# Side-chain changes in a minibinder against an archaeal helicase domain

The target was an ATP-dependent helicase C-terminal domain-containing protein from Candidatus Poseidoniales; the sequence used may cover only one domain. Its site was a helical surface combining nonpolar and aromatic side chains with charged and polar ones.

Target sequence: MVVATDVTTTYRQRSPANTARMQEHLRALIQAAPGHVAVFAPSYALLEEIVTDAHWPVHRTVVESSDWDKSKADEVLDTLEREREAGRKVLLAGTFGARLSEGVDYRGGLLDAVACIGLPIAPPGVVQDGLKAFVGERFGKDKSWRYTMTQPAVNRVLQAMGRPIRGIDDRAVVLLLEQRCEQPMYRKCFPGDLQMVPMSDPSGLKRLAERFYRRVPRVPTP

Starting binder, 66 residues: MSEKVLLQSRVASGYMTLDLRALLVDGRLRIEVELTDDGTSSAEDREIFSGIREFFKEFARRRYGR

The predicted pose of the binder on its target:
Amino acid sequence: MVVATDVTTTYRQRSPANTARMQEHLRALIQAAPGHVAVFAPSYALLEEIVTDAHWPVHRTVVESSDWDKSKADEVLDTLEREREAGRKVLLAGTFGARLSEGVDYRGGLLDAVACIGLPIAPPGVVQDGLKAFVGERFGKDKSWRYTMTQPAVNRVLQAMGRPIRGIDDRAVVLLLEQRCEQPMYRKCFPGDLQMVPMSDPSGLKRLAERFYRRVPRVPTP
Amino acid sequence: MSEKVLLQSRVASGYMTLDLRALLVDGRLRIEVELTDDGTSSAEDREIFSGIREFFKEFARRRYGR
């Protein structure tokens, strides 16, 4: 799992330069991947800013809509299978916590890479603030933040990675476009045996990913 | 039949998640709780989640109940 350490979705650190750098990393990953790549963002606004309004070296980009149901998600799976058989690369774009990131089982080998933009930290709100206060008062401030804020956000990222549970299939490259993932309070929310490789160079990312794909070739004979 | 989501939240410890929803179904408050647990939760996690569930139920009843 690769962490881009030079980008973040932290609100006060958002900028055109940060967006462009995220796009450089994502483009490098897409160029290295032999097949389909999925990208997930914390909101449709961020997905639009970083992914939807840009051009990618793929056959097509498929973007999740907030009103997609299970039937539409199943159609997208069928499209991915057909395009893979035709040797065509698709960029699949969606948001954390929606159909594509949590409600779909990408059959083995259907995705060669997954990119995760930022962290889907819950927004402030009356019920969320109440839960945080309740847990903090009764069980301690450290558990309050972890149970209500950091762990739920990391779990959505782990879900989007496709196989977050013991004995994960590692046939896909995972890219985290969020420097906070290396901070202790977020890193401890990830599985302890999950290796994070820091990366701040898109060309280096591309070379690393190309080396990985050479070791685990995905070529069913024609 | 009408269904409206009034509140929703998610809390987590490790791979264990608790999804909490308060709904208005045909004018009546309904509280839905879904626990995702792969059997790795601790006794402390289960105690904390139990407290969270009861807090959420009471919060929803005070705001939308009766």

The binder met the site mainly through its first strand and its helix. All structures and binding outcomes described here were computed, not measured. Each round altered the working design, the best one so far, and was compared with it.

## Round 1: A12K/Y15E/E44R/D45N

A12K/Y15E/E44R/D45N gave a large predicted loss, with no reliable pose. Binder A12 had formed a backbone hydrogen bond with target Y147 while lying against Q151 and P152, and binder Y15 had rested on P164 and P191. Binder E44 had paired with target K143, and D45 had hydrogen-bonded to Y147. Crowding at position 12 and charge reversal at 44 were plausible causes, but neither was isolated.

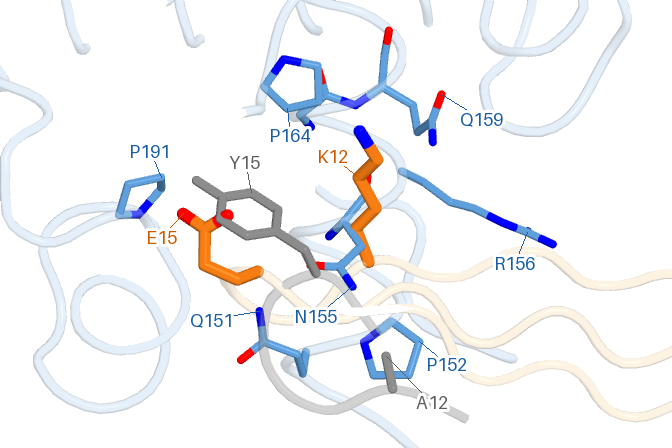
A12K and Y15E overlaid on the earlier pose near target Q151, P152, P164 and P191, with old side chains gray, new ones orange and target residues blue. Dashes in these pictures mark polar contacts in a single prediction; the text goes by what most predictions agree on, which may be fewer bonds.

## Round 2: F59R

F59R ranked lower. Binder F59, in the helix, had covered target V126 and V127, whereas arginine made no lasting contact. A charged, flexible side chain was probably a poor partner for these valines.

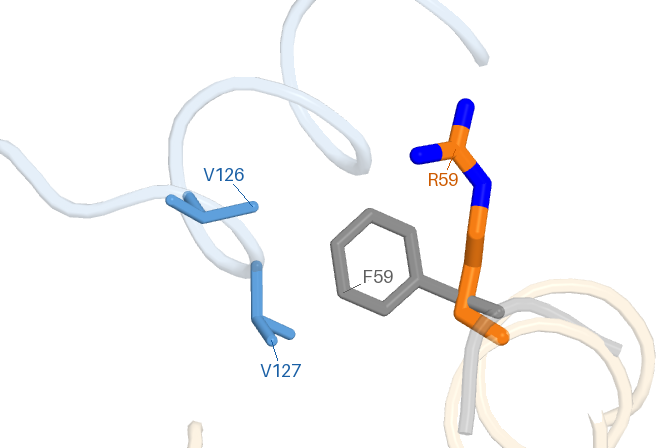
F59R beside target V126 and V127.

## Round 3: Q8M/S9Y/S13Y/E47W

Predicted affinity fell sharply with Q8M/S9Y/S13Y/E47W, and the binder could not be placed with confidence. On the strand, S9 and S13 had hydrogen-bonded to target Q128 and Y147, respectively; binder Q8 and E47 had been marginal. The added aromatic rings may have been too bulky for the interface.

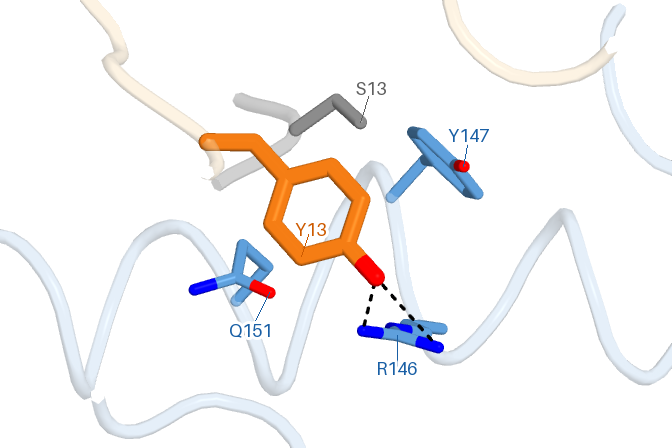
S13Y beside target R146, Y147 and Q151.

## Round 4: S13E/E47I/I48L/F55A

S13E/E47I/I48L/F55A was far inferior by the score and yielded no dependable pose. In the binder helix, I48 had nestled against target F139, K143 and Y147, and F55 against G130, L131 and F134. Alanine could hardly replace that ring, although the reshaping of position 48 or the new charge at 13 may also have contributed.

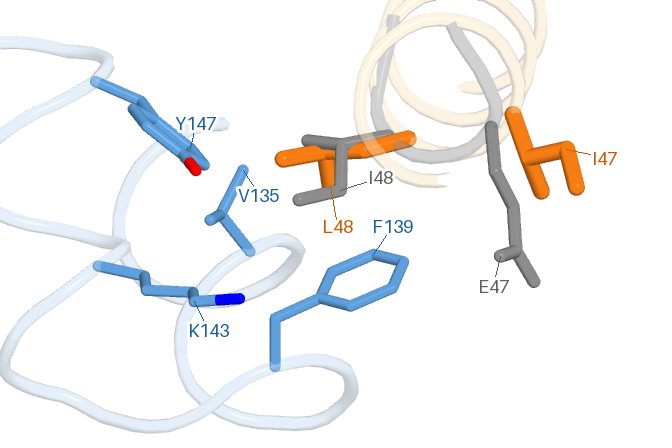
I48L and E47I near target V135, F139, K143 and Y147.

## Round 5: A12T

A12T alone produced a large predicted loss, leaving the pose uncertain. Alanine had fitted against target Q151 and P152 while its backbone bonded to Y147. Threonine is only modestly bigger, suggesting that this strand position had very little spare room.

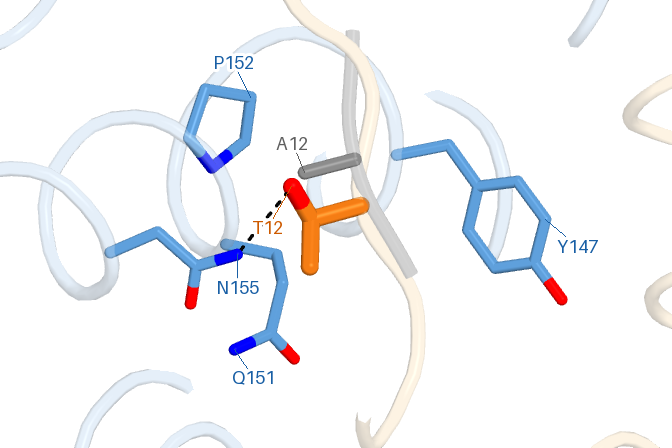
A12T among target Y147, Q151, P152 and N155.

## Round 6: T40I/F59H

With T40I/F59H, the design ranked lower. Binder loop residue T40 had grazed target R166, and isoleucine found no stable partner. H59 only brushed V126 and V127, and binder I48 lost contact with K143. As in round 2, a more polar residue at 59 apparently covered the valines poorly.

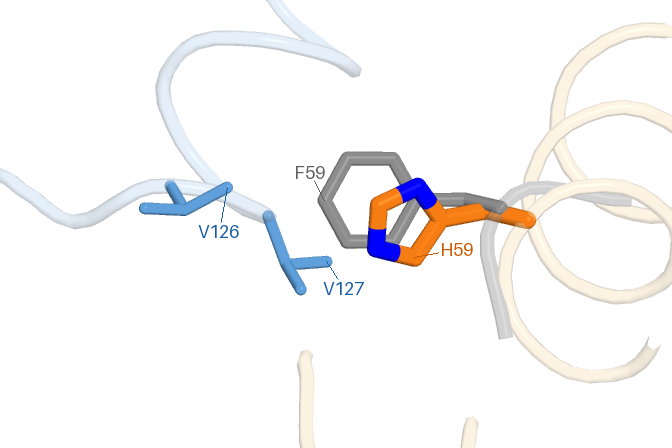
F59H beside target V126 and V127.

## Round 7: V11G

V11G lowered predicted affinity. Binder V11 had sat against target Y147 and T148, but glycine merely skimmed Y147 and P152. Elsewhere, binder I52 reached L131 while I48 left K143. Removing the valine probably sacrificed packing and made the strand more flexible.

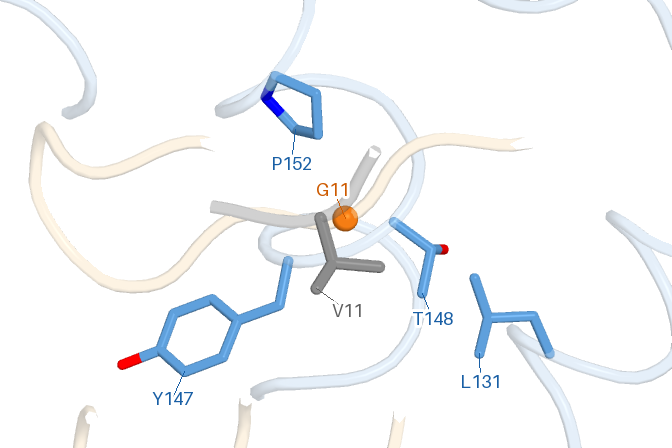
V11G near target L131, Y147, T148 and P152.

## Round 8: G51A

G51A brought a predicted gain and was carried into the working design. Glycine in the binder helix had scarcely reached target F134, whereas alanine's methyl group met both F134 and F139. Filling this gap, perhaps together with alanine's greater helix preference, appeared to outweigh the loss of the hydrogen bond from binder S13 to target Y147.

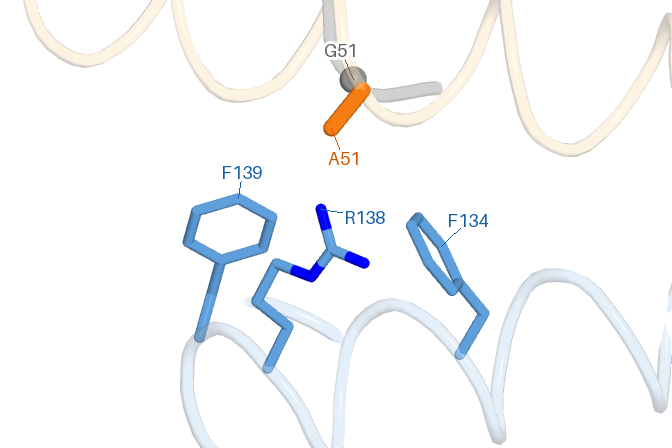
G51A beside target F134, R138 and F139.

## Round 9: S13Q/M16V

S13Q/M16V ranked higher, and both changes were kept. The longer Q13 retained serine's contact with target Y147 and extended to R146, packing and hydrogen-bonding there. Position 16, on the second strand, had no persistent target contact before or after. Binder L20 also reached L131, while E44 lost its packing on K143 but kept the salt bridge. Q13 was the likelier contributor, though it was not tested alone.

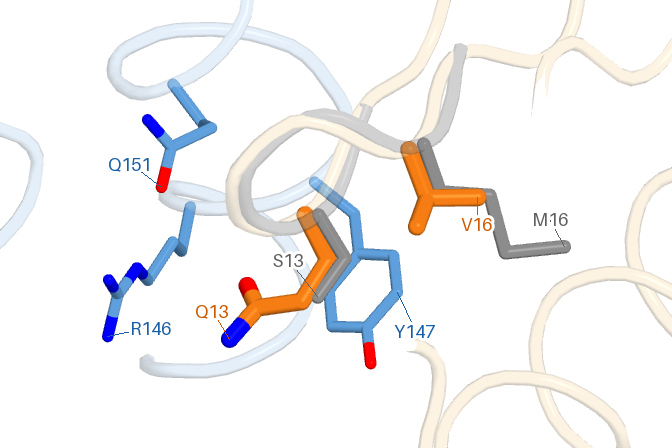
S13Q and M16V, with target R146, Y147 and Q151.

## Round 10: G14L/E44R/A51S/F55M

A large predicted loss followed G14L/E44R/A51S/F55M, for which no convincing pose emerged. The backbone of binder loop residue G14 had hydrogen-bonded to target Q151 and N155, an arrangement leucine may have disturbed. E44R again replaced the partner of target K143 with a like charge, while A51S and F55M altered the nonpolar surface facing F134. Their separate effects remained unknown.

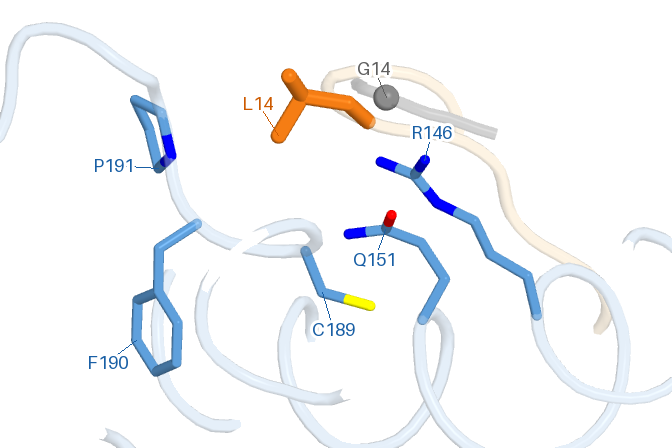
G14L near target R146, Q151, F190 and P191.

## Round 11: Q8E/I52L/F55L/F59Y

Q8E/I52L/F55L/F59Y ranked far lower. Binder L55 kept target L131 and F134 but lost G130, L52 added L131 and F134 to its V135 contact, Y59 stayed on the valines, and E8 lay clear of the target. Binder V11 left Y147 and L20 left L131, while R10 and T17 gained hydrogen bonds. These mixed shifts did not explain the size of the drop.

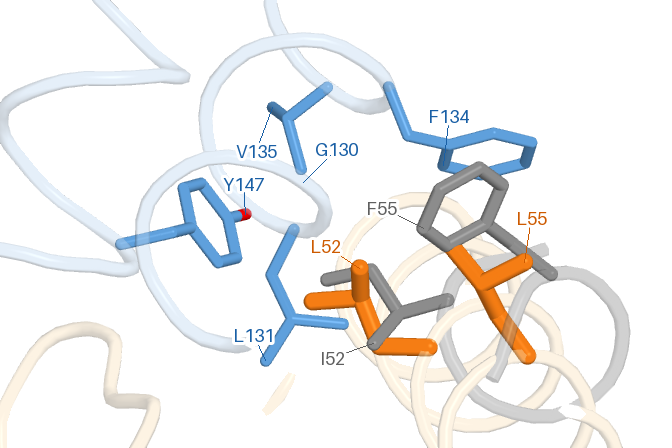
F55L and I52L against target G130, L131, F134 and V135.

## Round 12: F55W

F55W left predicted affinity essentially unchanged and was not adopted. Tryptophan preserved the contacts with target G130, L131 and F134 and added V127, while binder V11 gained L131. The larger ring evidently fitted, but its wider reach brought no clear benefit.

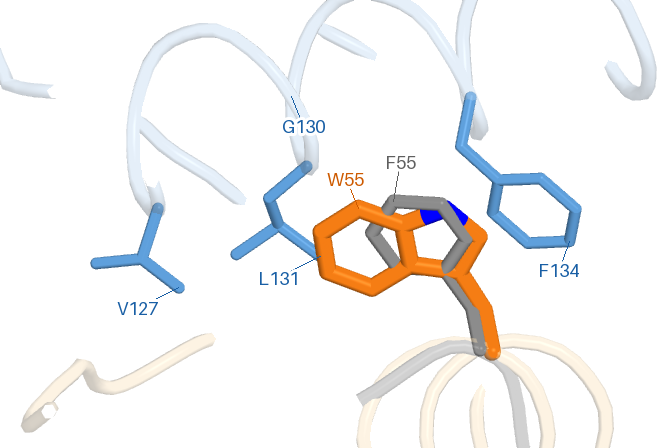
F55W against target V127, G130, L131 and F134.

## Round 13: L20V

L20V ranked about level, so the working design kept leucine. Shortening this second-strand side chain removed its contact with target L131, which therefore seemed dispensable.

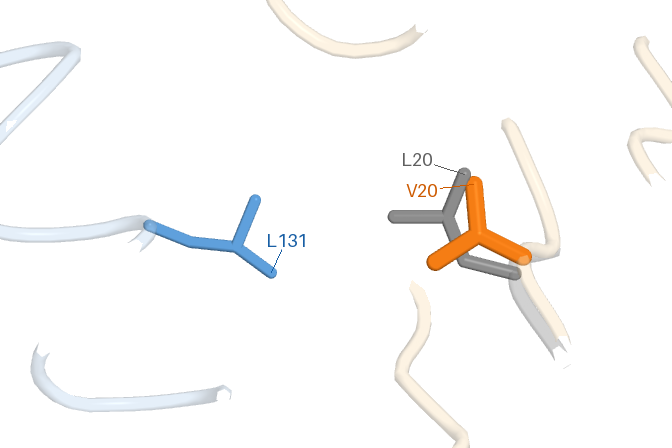
L20V near target L131.

## Round 14: S9V/Y15G/E54D/F55W

S9V/Y15G/E54D/F55W was superior by the score and became the working design. Binder V9 traded serine's hydrogen bond to target Q128 for nonpolar contact with V127 and L131, and W55 again reached V127. Y15 had by then only grazed the target, and neither G15 nor either residue at 54 engaged it steadily. Binder T17 gained a hydrogen bond to N155, and I52 met L131 as L20 withdrew. Since F55W alone had been neutral, the gain probably required the other changes, with V9 a plausible but unproven source.

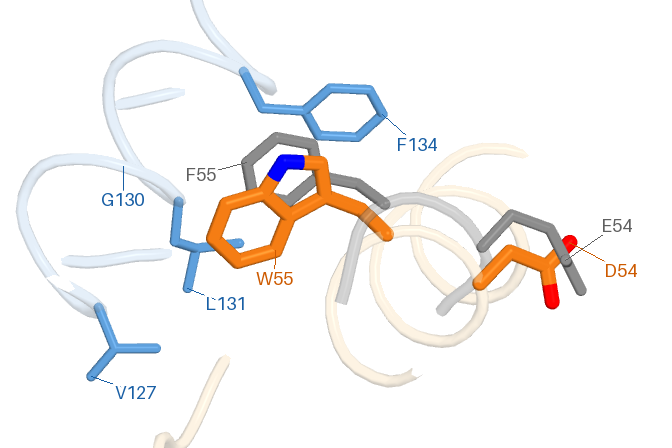
F55W and E54D, with target V127, G130, L131 and F134.

## Round 15: R10N/V11D/D45F/I48Q

For R10N/V11D/D45F/I48Q, predicted affinity fell steeply and no trustworthy pose was found. Binder R10 had formed a salt bridge with target E102 and lain along P152 and R156, despite the latter's like charge. Binder V11, D45 and I48 had all engaged Y147. Making its nonpolar neighbours polar and removing its hydrogen-bond partner probably undermined this region, alongside the loss of the arginine.

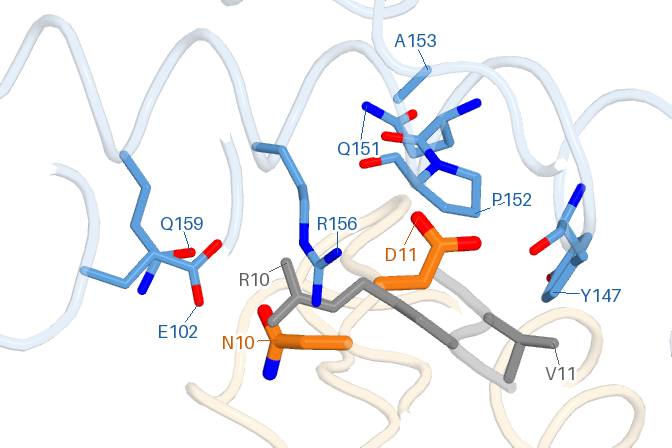
R10N and V11D overlaid on the earlier pose near target E102, Y147, P152 and R156.

## Round 16: R10Q/V11W/I48L/I52V

R10Q/V11W/I48L/I52V was markedly inferior by the score. Binder Q10 lacked the salt bridge to target E102, and W11 kept Y147 but lost T148. In the helix, L48 lost K143 and V52 lost V135. Binder A12 also gave up its backbone bond to Y147 and its contact with Q151, and V9 left V127. The strand seemed to have been displaced, possibly by the bulky tryptophan.

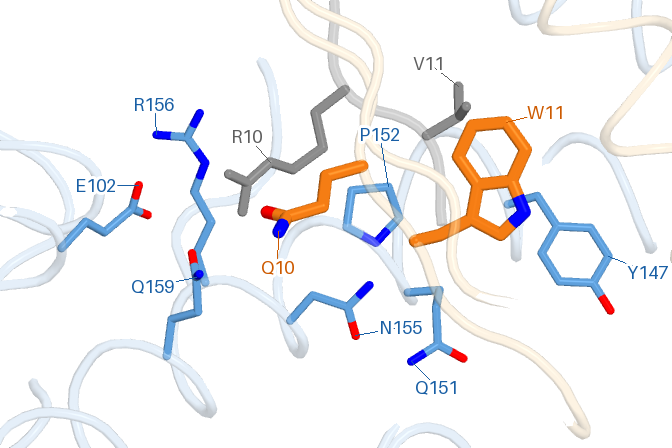
R10Q and V11W near target E102, Y147, P152 and R156.

## Round 17: A12M/V16I

A12M/V16I resulted in a large predicted loss. Binder M12 touched target N155 in place of Q151 and P152, and its backbone bond to Y147 disappeared. I16 lost valine's faint contact with N155, while binder R10 left P152 and T17 lost its hydrogen bond. Together with rounds 1 and 5, this suggested that larger residues did not fit at position 12.

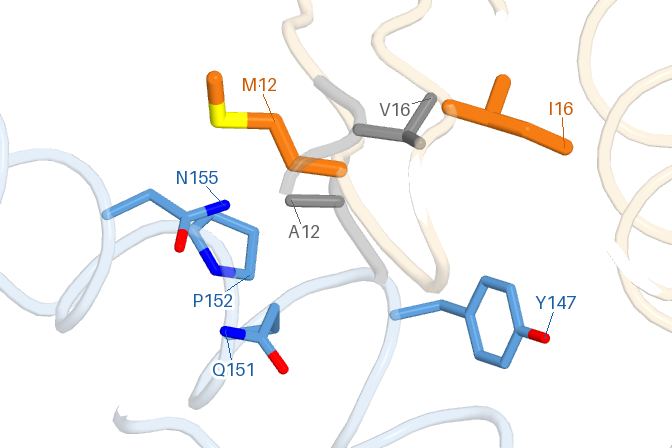
A12M and V16I, with target Y147, Q151, P152 and N155.

## The best design and what the target favored

The best design came from round 14 and carried S9V/Y15G/E54D/F55W on top of G51A and S13Q/M16V. It ranked far higher than the starting binder, and its interface was predicted with confidence.

Final sequence: MSEKVLLQVRVAQGGVTLDLRALLVDGRLRIEVELTDDGTSSAEDREIFSAIRDWFKEFARRRYGR

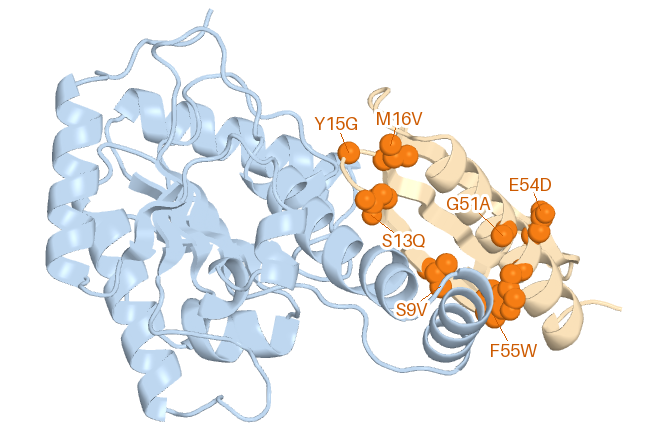
The final complex, with the target pale blue, the binder pale orange and side chains that differ from the start shown as orange spheres.

The predictions favored a binder strand held closely against target Y147, Q151 and P152, with alanine at 12 and a compact nonpolar valine at 11. Glutamine suited position 13 beside target R146, although its hydrogen bond did not persist in the final model. Binder G14 and T17 supplied hydrogen bonds around target N155.

Along the helix, the predictions favored nonpolar cover for the target surface from V126 to F139: isoleucine at 48 and 52, alanine at 51, phenylalanine or tryptophan at 55, and phenylalanine at 59. Binder L7, V9 and F56 added contact with target V127, and F49 with Y147. The best design also kept the polar pairings of binder R10, E44 and D45 with target E102, K143 and Y147, respectively, though these were only ever changed in combination.

The changes most clearly disfavored by the predictions were enlarging position 12, removing the side chain at 11, and placing arginine, or probably histidine, at 59.